The target is a thioredoxin-related protein from Bacteroidota. Its binding site combines aromatic loop residues with small alanines on neighbouring helices, bordered by charged side chains.

Target sequence: MKAILLILLLGAYVSASAQQWVSDYDAALQTAAEEDKAVVLVFSGSDWCAPCIKLDRDIWQDASFQERAAKAFVFYRADFPRKKENQLSEALAEKNAQLAERYNQRGAFPLVVVLNPEGEVLGQTGYKKLSPTEYLEILESFVP

Starting binder, a 63-residue miniprotein: DEEDEAIREEFDRAMDKLDEKYDEEEYKAEEGDTPFARLMFPLYRRYVRKKKELKEKKAAAQQ

The two are predicted to dock like this:
């Protein structure tokens, strides 16, 4: 028991801060409605889009950002990977393509869309060379 | 299966052609919108649509 806890502490701290993405878009909308939050829909090219990768590294993976953002936002990433080894399931790829048809017709990458729980656009932005705090303030400025 | 692999190979070939045509190495635009992304995205949507059509074809054949 005690030795297992030491091993889990080493592993758990990494996994606890690694990801904040809800895996299902419809669940993200439902959670946002239940918790009185907005949805952040992120269009990303995780294996080809350099500014998407910078946004992830500099903003999404920041622990302070994750903690503060979770109070007001539910996050969903619509990813569009190019490489075969990163291929999404058919259902997920189709869902992400449908979201892009509705919210990203221009094909901008990255595109960060803030939605109310009904899926209406409150605001949108892209990658900006800002601190995590400054970026969060932009997202919060879209919520009434 | 052979049909699924063929759809994937078509996408890979289209991406290779895009890479050859678009000889700009800079996918790292500071503001996030790149010419490569605008050209790549329609090809990705075609790929996804073909995968959906194949799934529907196989489902219909099982009925």
């Amino acid at each position: 028991m005690k030795a297992i806890l030491l091993i889990l502490l080493l592993g758990a701290y990494v996994s606890a801060s690694a990801q904040q993405w809800v895996s299902d878009y419809d669940a993200a909308l439902q959670t946002a409605a239940e918790e009185d939050k907005a949805v952040v829909l992120v269009f990303s090219g995780s294996d080809w889009c350099a500014p998407c990768i910078k946004l992830d590294r500099d903003i999404w993976q920041d622990a302070s950002f994750q903690e503060r953002a979770a109070k007001a936002f539910v996050f969903y990433r619509a990813d569009f990977p190019r490489k075969k080894e990163n291929q999404l399931s058919e259902a997920l790829a189709e869902k992400n393509a449908q979201l892009a048809e509705r919210y990203n017709q221009r094909g901008a990458f990255p595109l960060v869309v803030v939605l109310n729980p009904e899926g209406e656009v409150l605001g949108q932005t892209g990658y900006k060379k800002l601190s995590p705090t400054e970026y969060l303030e932009i997202l919060e400025s879209f919520v009434p | 299966d052979e049909e699924d692999e063929a759809i994937r190979e078509e996408f890979d070939r289209a991406m290779d052609k895009l890479d050859e045509k678009y000889d700009e190495e800079e996918y790292k635009a500071e503001e996030g919108d790149t010419p490569f992304a605008r050209l790549m995205f329609p090809l990705y949507r075609r790929y996804v649509r073909k995968k959906k059509e194949l799934k529907e074809k196989k489902a219909a054949a099982q009925q």

All structures and outcomes described here are predicted by a model, and none comes from an experiment.

The binder's second helix lays F36, A37, M40, F41 and Y44 across the target's W48, F80 and F109, then runs past the target's acidic E90, E94 and E101. Its first helix meets the target's R82, K84 and Q87. Each variant is made from the baseline, the best design so far, and compared with it. Replacements always refer to the binder.

What does F41R, in the second helix, do? The variant is predicted to bind more weakly. F41 rests against the target's F80, A100, G107 and F109, and with arginine there the model finds no reliable placement for the binder. Burying a charge in this largely nonpolar pocket is probably costly.

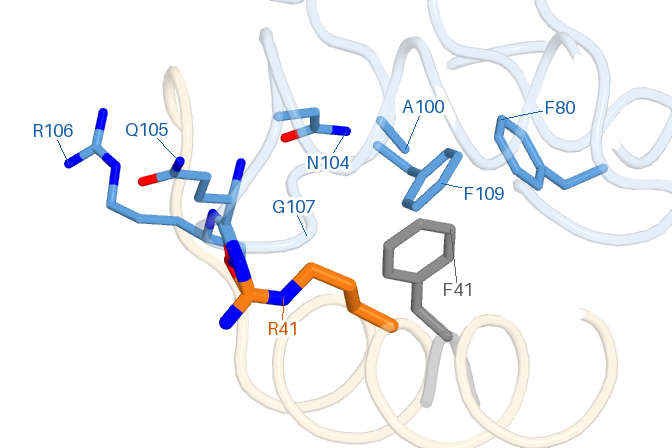
F41R near target F80, A100, G107 and F109, with the old side chain gray, the new one orange and target residues blue. Here and below, any dashes link polar atoms that lie close in one sampled model; the discussion ignores those that don't recur across predictions.

How does K55R, farther along that helix, fare? The modelled interaction gets stronger, and K55R enters the baseline. The lysine lies against the target's E90, whereas arginine forms salt bridges with E90 and E94. Its broad, positively charged end seems well suited to spanning these carboxylates.

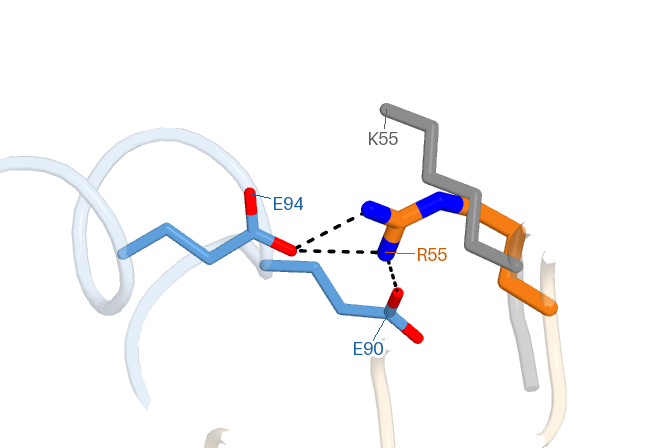
K55R beside target E90 and E94.

What about V48K, also in the second helix? It is expected to reduce affinity sharply. Valine fits against the target's A93 and E94, while the lysine variant has no dependable bound structure. Despite the acids nearby, this spot may be too enclosed for a long, charged side chain.

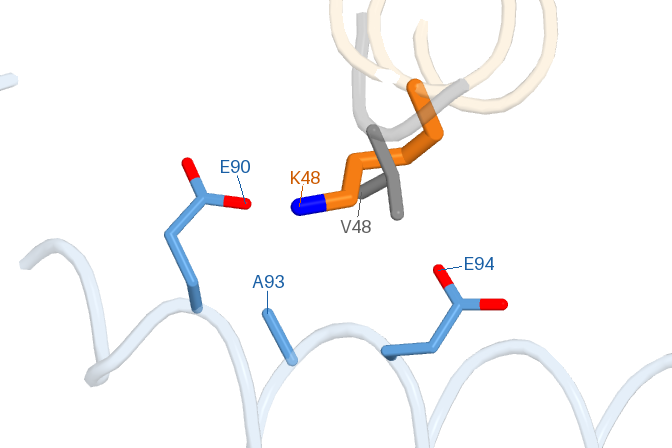
V48K with target E90, A93 and E94.

Does Y27E, late in the first helix, matter? Predicted binding stays about the same, so the baseline stands. Both side chains only graze the target. Binder E26 and A29 gain hydrogen bonds to target A50 and K54, perhaps offsetting a lost backbone bond between binder G32 and target F109.

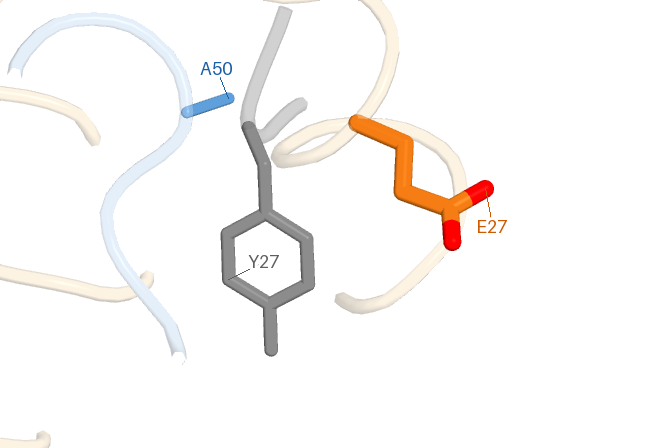
Y27E near target A50, with the old binder laid onto the new pose.

What happens when Y47F removes a hydroxyl from the second helix? The modelled interaction gets weaker. Tyrosine hydrogen-bonds to the target's Q87, which phenylalanine merely brushes, suggesting that the hydroxyl is the useful part here.

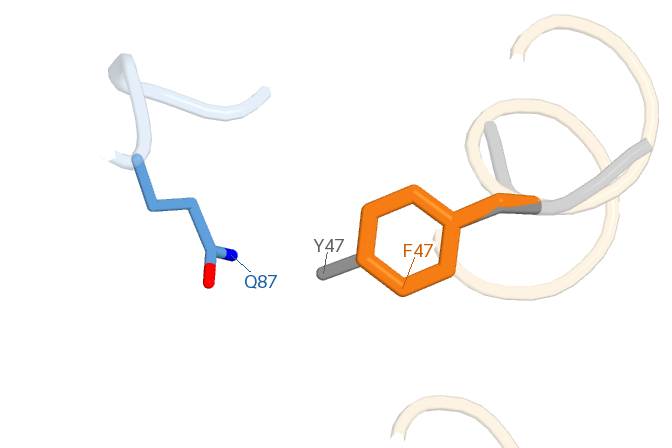
Y47F beside target Q87.

And if R45M removes a charge from the middle of that helix? This variant is predicted to bind more tightly and becomes the baseline. R45, though salt-bridged to the target's E101 in the starting design, hardly touches it by this stage. Methionine settles against target A97 and E101, so a flexible, nonpolar chain appears to fit better.

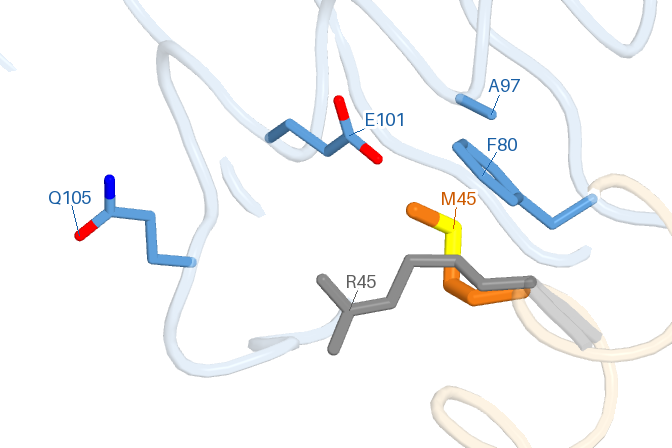
R45M among target F80, A97, E101 and Q105.

How do E31N in the connecting loop and K52R in the second helix work together? The pair is less likely to bind, by the model. R52 adds salt bridges to target E94 and E101, and N31 skims target F109 and P110. However, binder Y47 loses its hydrogen bond to target Q87, and binder V48 shifts from target E94 to A97. These changes may outweigh the bridges, but neither replacement can be blamed alone.

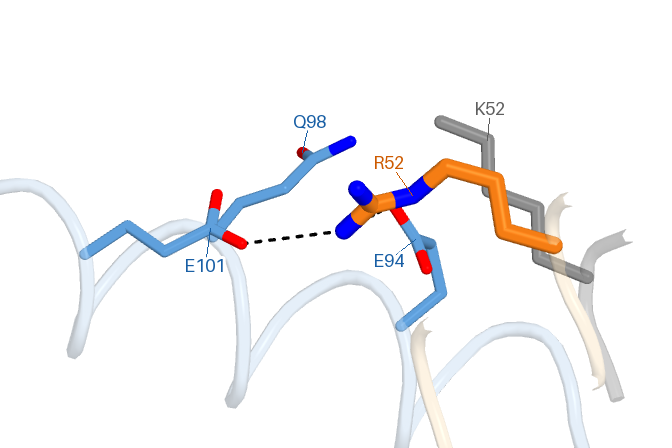
K52R with target E94, Q98 and E101.

What if R55F puts a ring toward the end of the second helix? Predicted affinity falls. The salt bridges from this position to target E90 and E94 vanish, and phenylalanine scarcely reaches E90. Binder K52 picks up a bridge to E94, apparently too little to compensate.

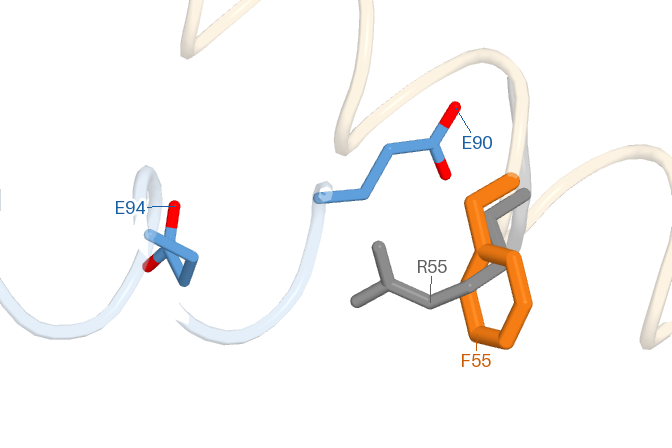
R55F beside target E90 and E94.

What comes of combining F41R with K52D? The variant is predicted to bind far more weakly, and its position on the target is uncertain. Besides removing the ring from the nonpolar pocket, it puts an acid where K52 lies against target E94. Charge repulsion plausibly adds to the harm seen with F41R alone.

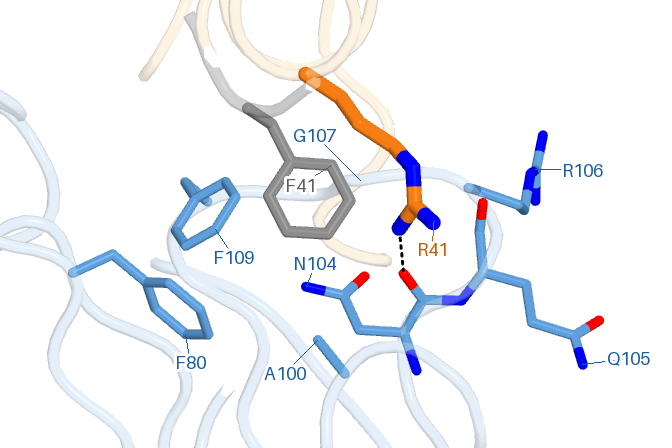
F41R among target F80, A100, G107 and F109.

How about D12G in the first helix with K52N in the second? The modelled interaction gets much weaker. Glycine gives up a faint contact with target R82, and asparagine only grazes target E94. Binder R8 also loses its hydrogen bond to target Q87, and binder R55 its bridge to E94. A more flexible helix and a shorter reach at position 52 could both contribute.

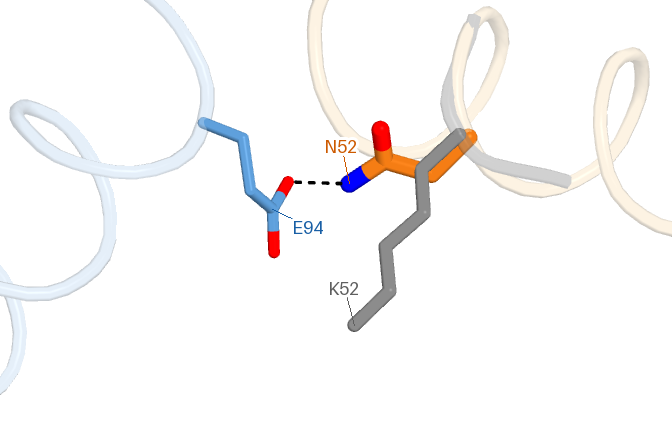
K52N beside target E94.

What does M15E do in the first helix? It is expected to reduce affinity greatly. Methionine lies along the target's R82, and glutamate keeps that contact while adding a salt bridge, so the contacts do not explain the result. Possibly, stripping water from the carboxylate costs more than the bridge returns.

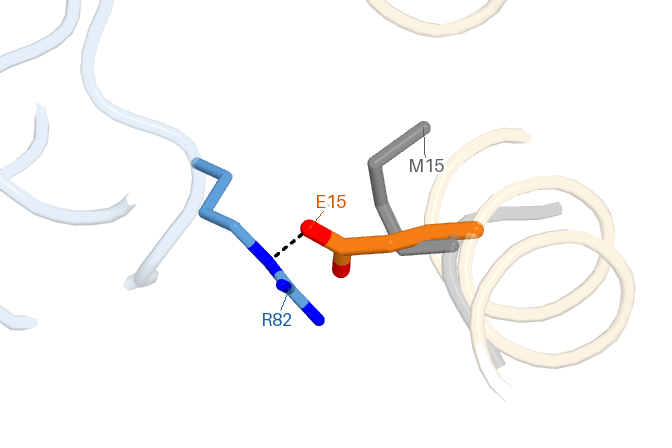
M15E beside target R82.

Do the loop replacements E30D and D33N change anything? Predicted affinity is essentially unchanged, and neither is kept. In the baseline, E30 lightly touches target P51, K54 and Y127, and D33 does the same with target A108 and F109. Their replacements make no lasting contact, suggesting that these side chains contribute little.

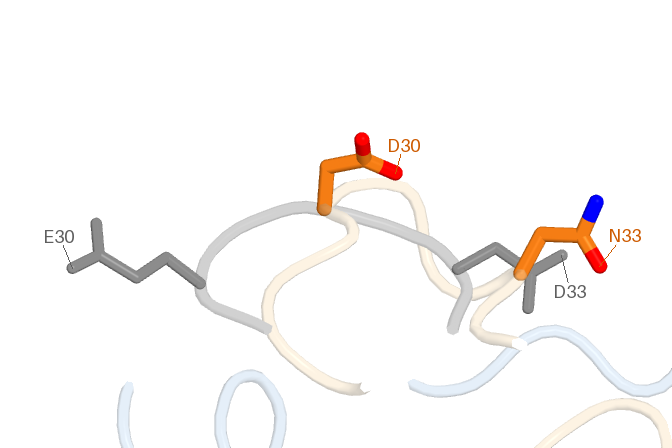
E30D and D33N, with the old binder laid onto the new pose and no target residue close enough to draw.

What follows from Y27K in the first helix plus M40F in the second? The variant is predicted to bind much more tightly, and both join the baseline. M40 contacts target W48, while F40 reaches W48, F80 and R82. In the preceding baseline, Y27 leans on target W48 and hydrogen-bonds to the backbone of D47 and W48. K27 gives this up, but binder E26 now engages target W48 and A50, and binder A29 meets target P51. Fuller aromatic packing by F40 is an appealing explanation, though no variant isolates it.

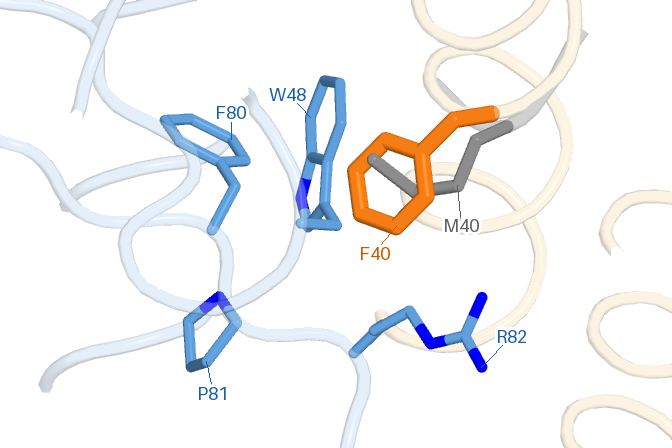
M40F among target W48, F80, P81 and R82.

Where do D23G in the first helix and Y44V in the second lead? Together they are expected to enhance affinity, and both are carried forward. Position 23 stays clear of the target either way, and valine keeps tyrosine's contact with target F80. Binder M45 and V48 gain contacts with target A100 and A97, respectively. The smaller side chain may let the helix sit closer, although its effect cannot be separated from the glycine's.

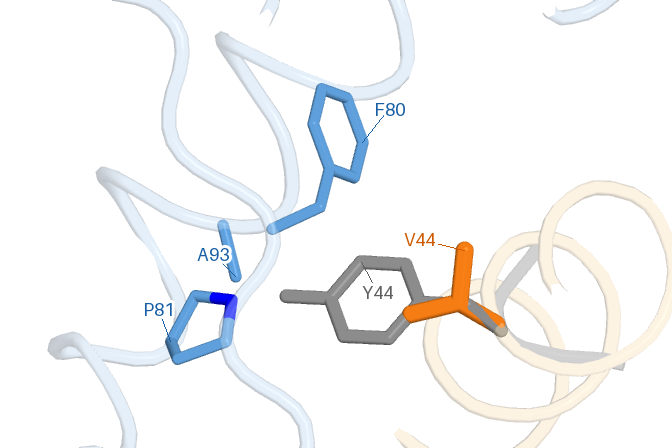
Y44V with target F80, P81 and A93.

What is the effect of E31D in the loop with A37V in the second helix? By the model, this pair is less likely to bind. Position 31 still brushes target P51, and position 37 still meets target W48 and F109. Yet binder A29 leaves P51, and binder D33 loses its backbone hydrogen bond with F109. Either the bulkier valine or the shorter acid might displace the loop.

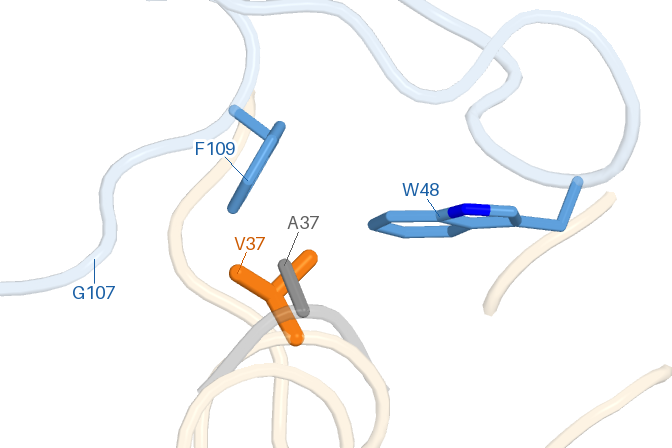
A37V near target W48, G107 and F109.

How does a new tyrosine in each helix, R8Y with M45Y, fare? The modelled interaction gets far weaker. Like R8, Y8 hydrogen-bonds to the backbone of target R82, but its bond to target Q87 gives way to one with the K84 backbone. Y45 lacks methionine's contact with target A100. Binder D33 loses its bond to target F109, and binder F40 shifts from target R82 to F109. New salt bridges form elsewhere, so the contacts give a mixed picture, but the rings may disturb the overall fit.

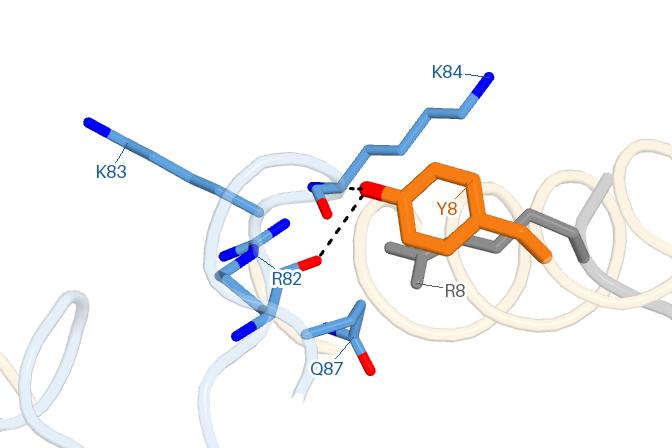
R8Y with target R82, K83, K84 and Q87.

The best design overall carries D23G, Y27K, M40F, Y44V, R45M and K55R, and is predicted to bind much more tightly than the start.

Its sequence: DEEDEAIREEFDRAMDKLDEKYGEEEKKAEEGDTPFARLFFPLVMRYVRKKKELREKKAAAQQ

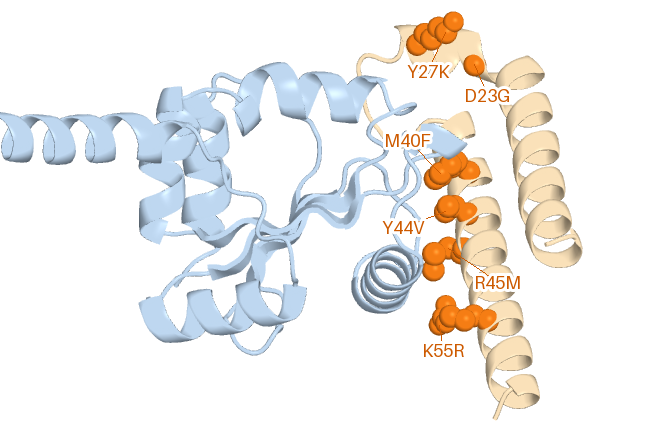
The final complex, with the target pale blue, the binder pale orange and side chains that differ from the start as orange spheres.

For this target, the predictions favor a nonpolar centre on the binder's second helix. Phenylalanines at 40 and 41 cover the target's W48, F80 and F109, while methionine at 45 and valine at 48 meet its helical alanines. Compact residues at 37 and 44 also appear suitable, although they, like F40, are judged only from paired replacements.

Around that centre, they favor arginine at binder position 55, with lysine retained at 52, facing the target's E90 and E94. On the first helix, the best design keeps R8 and M15 against the target's R82 region. Tyrosine is preferred to phenylalanine at binder position 47, although its hydrogen bond is not among the final contacts. The predictions argue against arginine at 41, lysine at 48, glutamate at 15 and phenylalanine at 55, and against assuming that an extra salt bridge improves a design.